Engineer: The target is a PDZ domain-containing protein from Telmatocola sphagniphila.

Target sequence: MKPGKNFDKPDLYDLSGLYIRTNSGCVLAQAIDKDSVADKAGMKEGDILTRLDGQDIAKIELFDVRKRLCEDGTRVKLRVKQAEKELEFTLDLKSFETKK

Starting minibinder: SARRAFYRFLNLMDEVAYFYSDPLEKIYLYMYYYRIEAAKVKKEPNPELRQKILNDMEQVLNDYMLEAQ

A model of the two together, with the target as the first chain:
């Protein structure tokens, strides 16, 4: 985690446009890039992520959630609480460098 | 890029919150990473994107600083 350890590696999260963080014990979408995979799927800022590929996010380390969202060429399923509704989104993660 | 710096900033804030328990060390590291990543964001030529990300970073920094105290 020290400064400089990962600065030379590409960040694969840019493929989805989703920026997550913790807040009050929840994992939330702090921001979403316009026209990104996450935006086109219907995710909104403030969405509370509740499940990742069917697994309760509360039981997954945030680092592992971030790592999953960086897995190039895979399809990730997210369940979120958006306003008062539970929604499910599928994001097709693509490598930034391959631009598929 | 500014987006990559923002993503990295969020990641670093959560890692500090996870791996450190001492409030003073956490506050120091939050400010440390904020300065580094915000400097990258300030180079973004699009003023609306630049300001949006900087505002988000300040909000996030404040939230983490308050929880550490």
């Amino acid at each position: 985690m020290k400064p400089g350890k990962n600065f030379d590696k590409p960040d694969l999260y840019d493929l989805s446009g989703l920026y997550i963080r913790t807040n009050s014990g929840c994992v939330l979408a702090q921001a979403i890039d316009k026209d990104s995979v996450a935006d086109k799927a219907g995710m909104k800022e403030g969405d509370i992520l509740t499940r990742l590929d069917g697994q309760d996010i509360a039981k997954i380390e945030l680092f592992d959630v971030r790592k999953r969202l960086c897995e190039d060429g895979t399809r990730v399923k997210l369940r979120v609480k958006q306003a008062e509704k539970e929604l499910e989104f599928t994001l097709d993660l693509k490598s930034f460098e391959t631009k598929k | 890029s500014a987006r990559r710096a923002f993503y990295r900033f969020l990641n670093l804030m959560d890692e500090v919150a996870y791996f450190y328990s001492d409030p003073l060390e956490k506050i120091y590291l939050y400010m440390y990473y904020y300065r580094i990543e915000a400097a990258k964001v300030k180079k973004e030529p699009n003023p609306e994107l630049r300001q949006k990300i900087l505002n988000d970073m300040e909000q996030v920094l404040n939230d983490y600083m308050l929880e550490a105290q």

All structures and binding effects here are computed, with nothing measured in the lab.

The first mutant carries the binder edits R3N, R4Y and D56E. How does it fare?

Analyst: It is a far poorer predicted binder. In helix 1, binder R3 forms a salt bridge with target D33, which neutral asparagine cannot keep. Binder R4 and D56 only graze the target. The mutant cannot be placed reliably, so its new contacts are unknown.

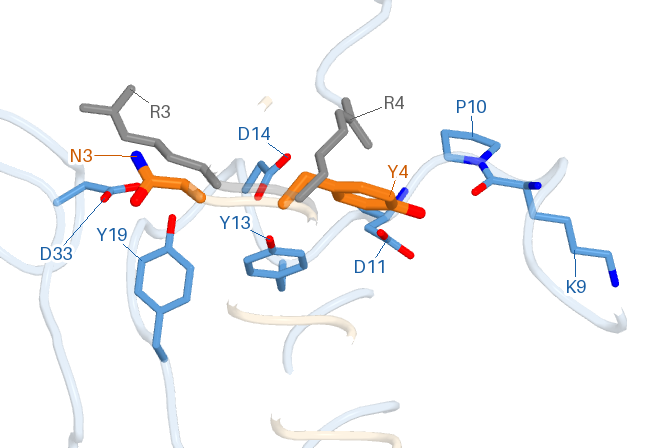
R4Y and R3N overlaid on the earlier pose near target D11, Y13 and D33, with old side chains gray, new ones orange and target residues blue. Only one of the repeated predictions is pictured each time, with dashes for its possible hydrogen bonds; the text goes by what most predictions agree on, which may be fewer bonds.

Engineer: What about Y7Q, L10V and E15L, all in helix 1?

Analyst: They are predicted to weaken binding greatly. Binder Y7 rests against target Y13 and Y19, and binder L10 against target Y19, R21 and Q30. Losing the ring and shortening the leucine probably leaves this aromatic patch poorly covered.

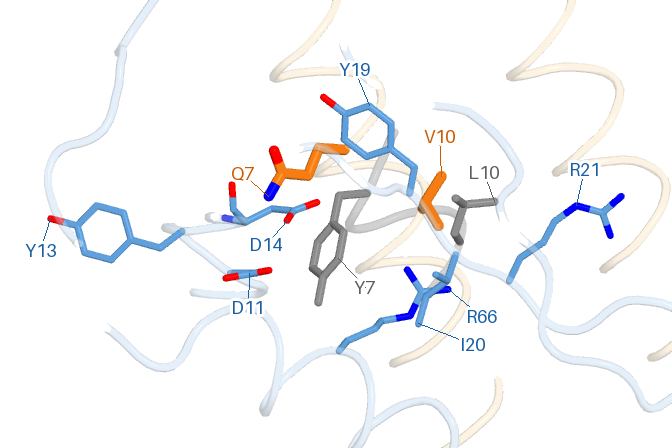
Y7Q and L10V beside target Y13, Y19 and R21.

Engineer: And L10S with V60Q?

Analyst: That mutant is far inferior by the score. Binder L10 and V60, from helices 1 and 3, both meet target R21 and Q30. Polar replacements may be poor partners for the carbon stems of those side chains.

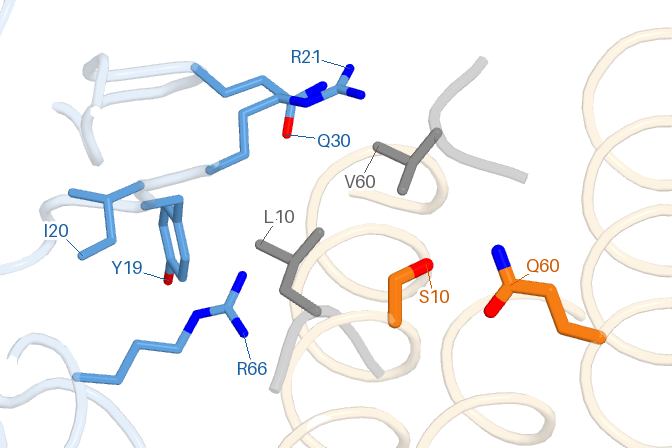
L10S and V60Q with target Y19, R21 and Q30.

Engineer: What do R4A and Y7G do?

Analyst: They are predicted to destabilize the complex severely. Glycine removes the ring that lies against target Y13 and Y19, and may loosen helix 1. Alanine also removes most of binder R4, which skims target D11 and Y13, so either edit could contribute.

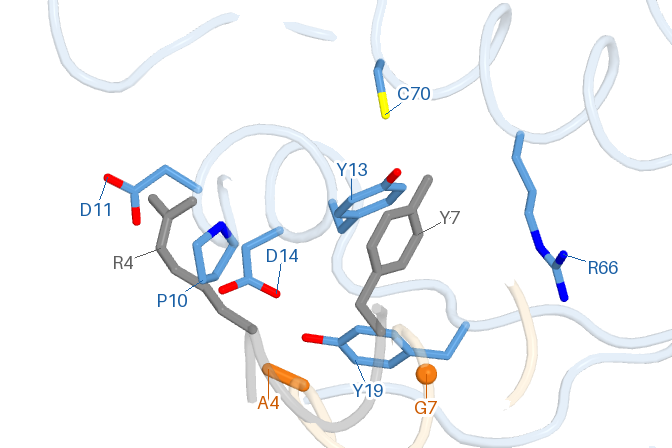
Y7G and R4A near target D11, Y13 and Y19.

Engineer: How about E15A, Y18L and E67R?

Analyst: The result is a much poorer predicted binder. The original residues make only glancing contact, with target F63, target E61, and target N23 and S24, respectively. Those contacts don't explain so large a loss.

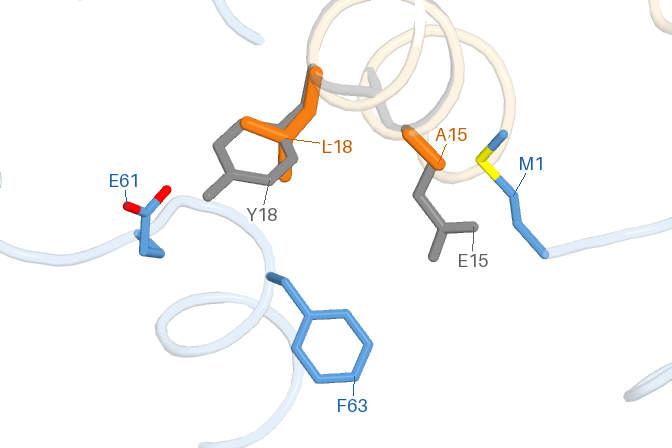
E15A and Y18L overlaid on the earlier pose near target E61 and F63.

Engineer: Suppose the edits are F6I, Y20W and Y32W.

Analyst: Binding is predicted to weaken sharply. Binder F6 sits against target Y19 and A31, where branched isoleucine may fit less well than a flat ring. Binder Y20, in a loop, and Y32, in helix 2, have little or no target contact, though bulky tryptophans could disturb the fold.

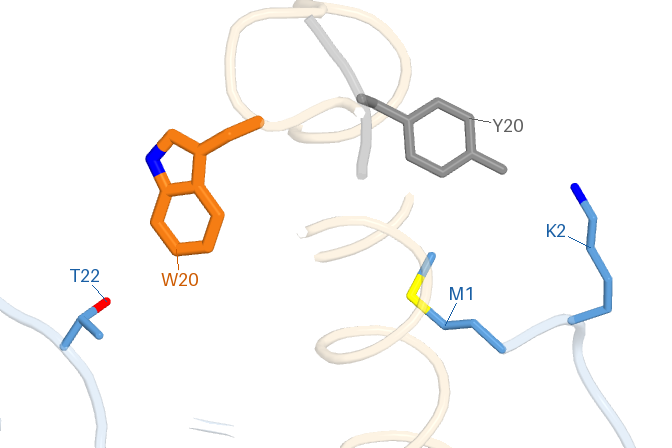
Y20W overlaid on the earlier pose, with target M1, K2 and T22.

Engineer: What happens with Y64F and E67R in helix 3?

Analyst: By the score, this mutant is far inferior. Binder Y64 leans on target R21 and hydrogen-bonds to target T22, including its backbone. Phenylalanine keeps the ring but lacks the hydroxyl, suggesting those bonds matter. However, E67R appeared in an earlier loss and may share the blame.

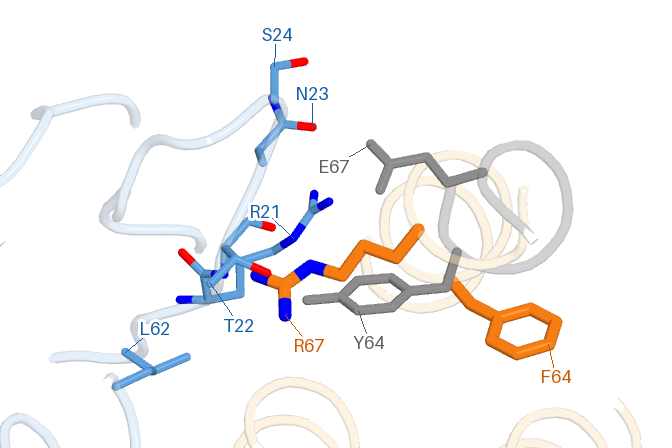
Y64F and E67R overlaid on the earlier pose beside target R21, T22 and S24.

Engineer: And R3M, F6L and R8Q together?

Analyst: They are predicted to destabilize the complex greatly. Methionine cannot replace binder R3's salt bridge to target D33, and leucine offers target Y19 no aromatic face. Binder R8 only brushes target F7, making it a less likely cause.

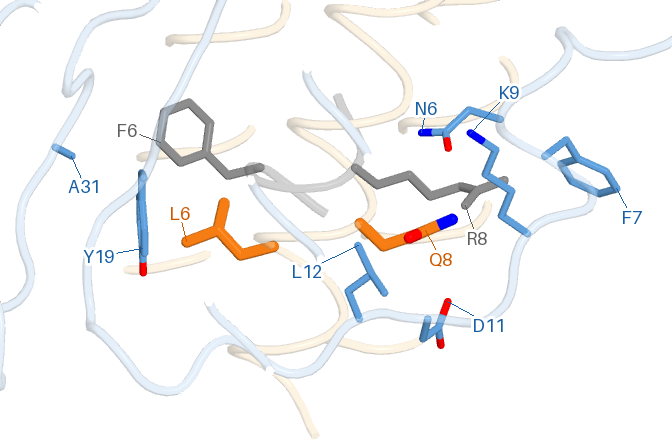
R8Q and F6L with target F7, Y19 and A31.

Engineer: What about R8F with N11Y?

Analyst: This mutant is a better predicted binder and becomes the current lead, carrying both edits forward. Binder N11 touched and hydrogen-bonded to target R66. Tyrosine gives up that bond but lies against both target F63 and R66, plausibly because a ring suits aromatic and arginine neighbours. Binder F8 has no lasting target contact, although the pair doesn't separate the two effects.

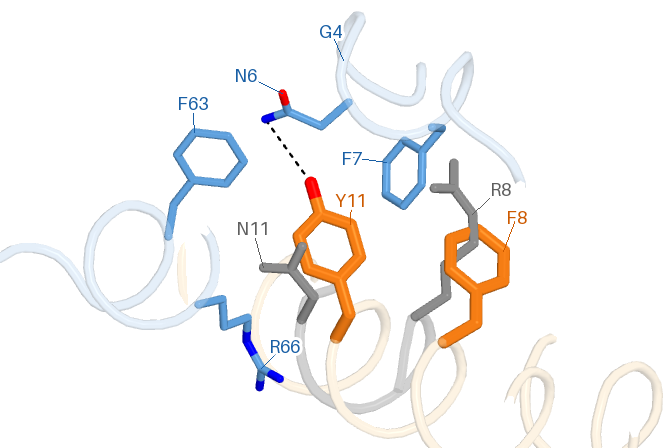
N11Y and R8F near target F7, F63 and R66.

Engineer: From there, what do Y7D and Y11I do?

Analyst: They are predicted to weaken binding substantially. In the current lead, binder Y7 contacts target L12, Y13, D14 and Y19, while binder Y11 covers target F63 and R66. Both rings disappear, and the new aspartate may be repelled by target D14.

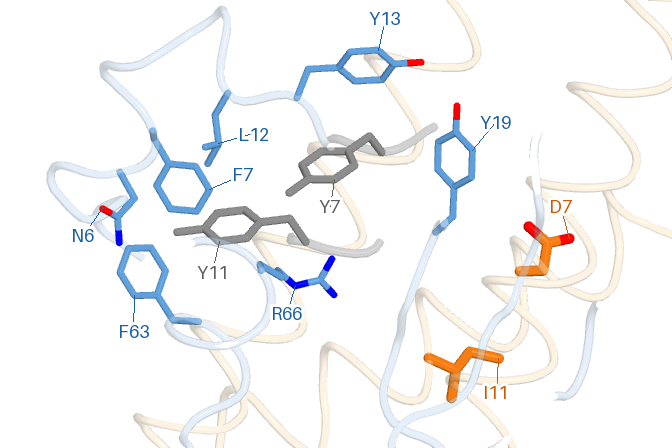
Y7D and Y11I overlaid on the earlier pose near target Y13, Y19, F63 and R66.

Engineer: How does a mutant with R3S, F6R and K52M fare?

Analyst: It is a far poorer predicted binder. It removes the charges that pair binder R3 with target D33 and binder K52 with target E45. It also puts a charge where phenylalanine met target Y19 and A31. Any of these could be costly.

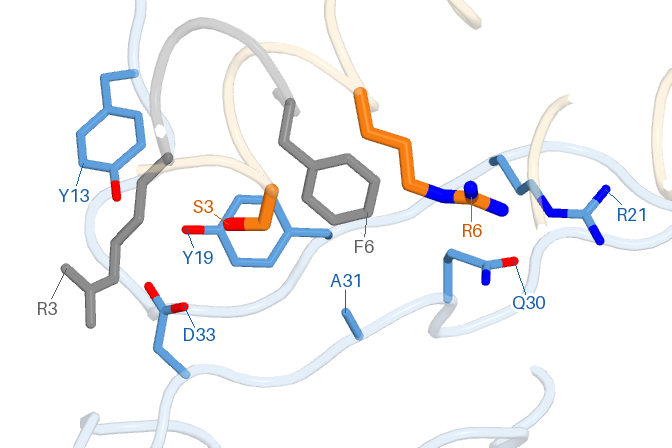
R3S and F6R overlaid on the earlier pose beside target Y19, A31 and D33.

Engineer: And V60D with Y64E?

Analyst: The pair is predicted to destabilize the complex severely. Acids might seem suited to target R21, but both original residues lie against it with nonpolar surfaces. Burying carboxylates may cost more than the attraction repays, and glutamate cannot donate a hydrogen bond to target T22 as tyrosine can.

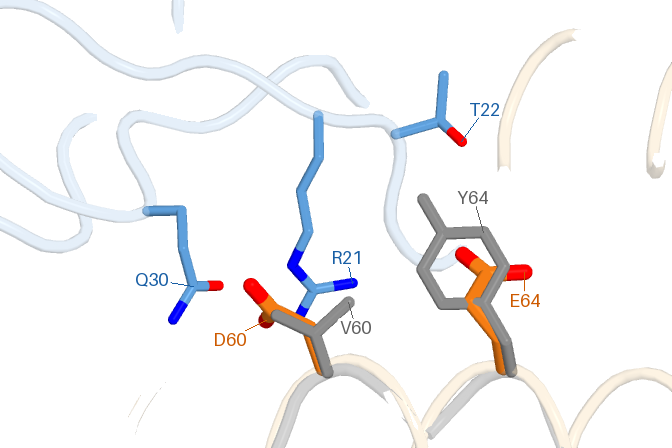
V60D and Y64E overlaid on the earlier pose with target R21, T22 and Q30.

Engineer: What comes of E15D, Y32S and Y64K?

Analyst: They are predicted to strengthen binding, and all three join the current lead. Binder K64 loses the ring's contact with target R21 but keeps the hydrogen bonds to target T22, suggesting that a donor matters more here than a ring. Binder D15 drops the contact that E15 had with target F7, and position 32 still makes no steady contact. Elsewhere, binder D56 gains a hydrogen bond to target Q30. No single edit can take the credit.

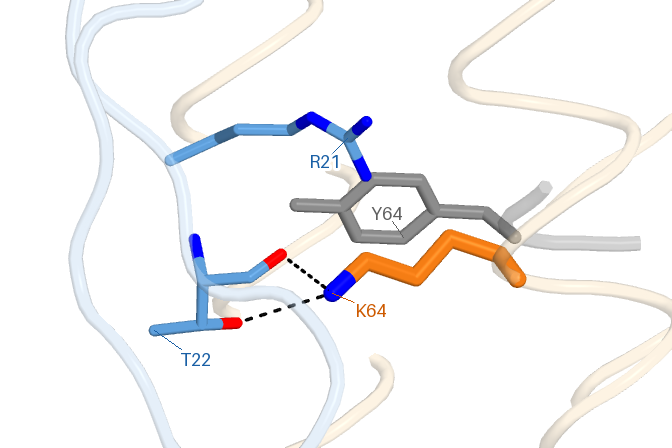
Y64K beside target R21 and T22.

Engineer: How about D14L and D63Q?

Analyst: That mutant is far inferior by the score. Binder D14 hydrogen-bonds to target T22 and forms a salt bridge with target R66, and a leucine side chain can do neither. Binder D63 pairs with target R21, so both arginines probably lose a countercharge.

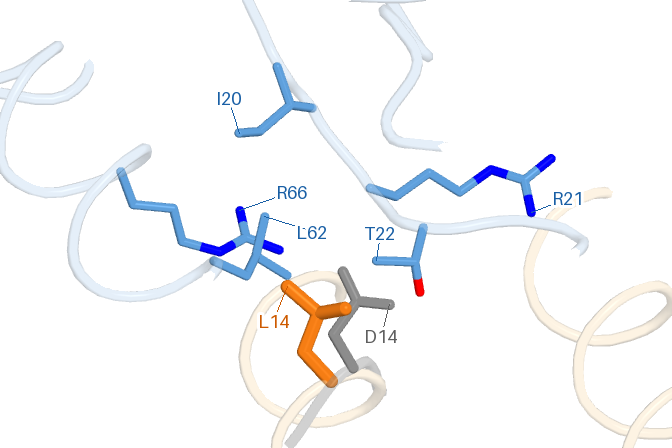
D14L overlaid on the earlier pose among target R21, T22, L62 and R66.

Engineer: What if F6L, D63Q and E67S are combined?

Analyst: They make a much poorer predicted binder. The ring against target Y19 and the charge facing target R21 both go. Binder E67 hydrogen-bonds to the backbone of target S24 in the current lead, and serine may be too short to reach it.

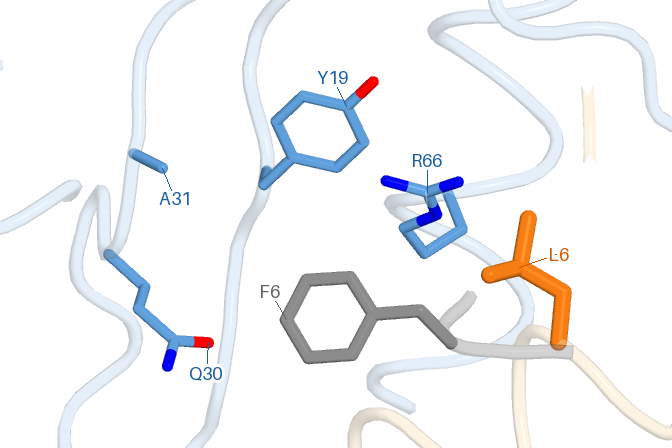
F6L near target Y19, Q30 and A31.

Engineer: And R4Q with E37N?

Analyst: Binding is predicted to weaken greatly. Though marginal at the start, binder R4 now forms a salt bridge with target D11 and nestles against target Y13. Losing its charge is a plausible cause. Binder E37, in helix 2, has no persistent target contact, but its replacement could affect the fold.

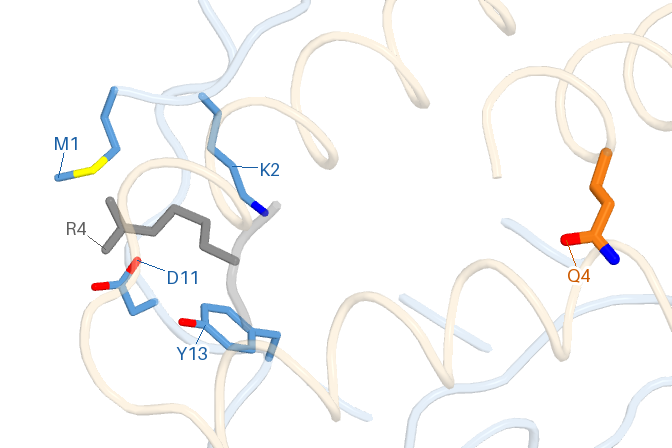
R4Q overlaid on the earlier pose beside target D11 and Y13.

Engineer: What do R4I, Y11N and D14E do?

Analyst: They are predicted to destabilize the complex sharply. Isoleucine cannot pair with target D11, and asparagine removes the ring against target R66. Glutamate preserves binder D14's charge, but its extra length may misalign the bonds to target T22 and R66. With no reliable placement for the mutant, these remain inferences.

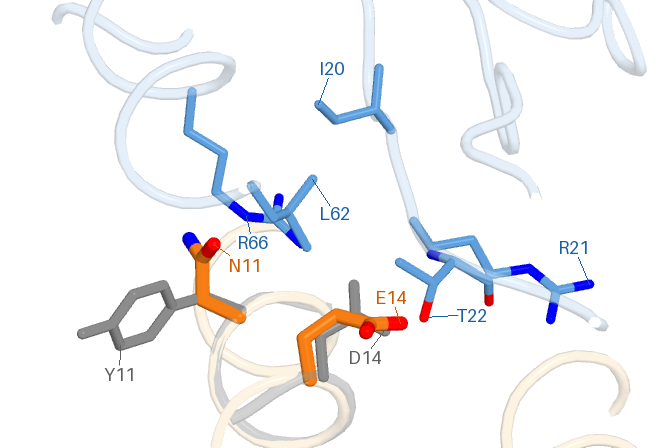
D14E and Y11N overlaid on the earlier pose near target T22, L62 and R66.

Engineer: Which design is best overall?

Analyst: The one carrying R8F, N11Y, E15D, Y32S and Y64K. It is a far better predicted binder than the start, with a confidently modelled interface.

Final sequence: SARRAFYFFLYLMDDVAYFYSDPLEKIYLYMSYYRIEAAKVKKEPNPELRQKILNDMEQVLNDKMLEAQ

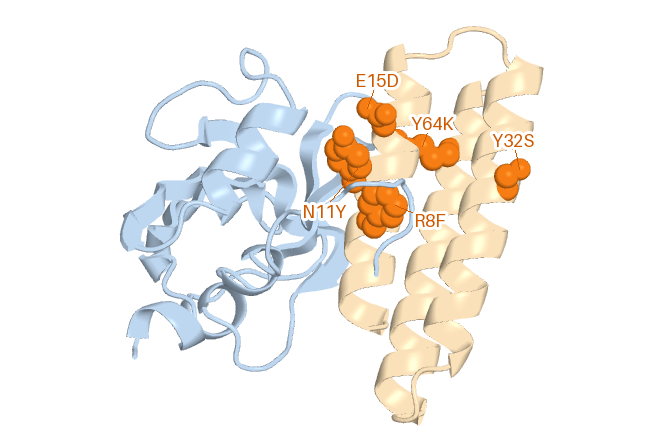
The final complex, with the target pale blue, the binder pale orange and side chains that differ from the start as orange spheres.

Engineer: So what does this target want from a binder?

Analyst: The predictions favor an interface built on helices 1 and 3, though edits always come in groups, so each preference is inferred. They favor aromatic rings at binder positions 6 and 7 over the patch formed by target Y13, Y19 and A31, and tyrosine at 11 against target R66. Binder L10 and V60 supply nonpolar cover around target Y19, R21 and Q30.

Among polar contacts, they favor aspartate at binder 14 for target T22 and R66, and a long hydrogen-bond donor such as lysine at binder 64 for target T22. Binder R3, R4 and K52 offer positive charges to target D33, D11 and E45, respectively, while binder D63 and E67 meet target R21 and the backbone of target S24.

The predictions argue against shrinking the nonpolar contacts, making them polar or charged, neutralizing the salt bridges, or leaving binder position 64 without a donor.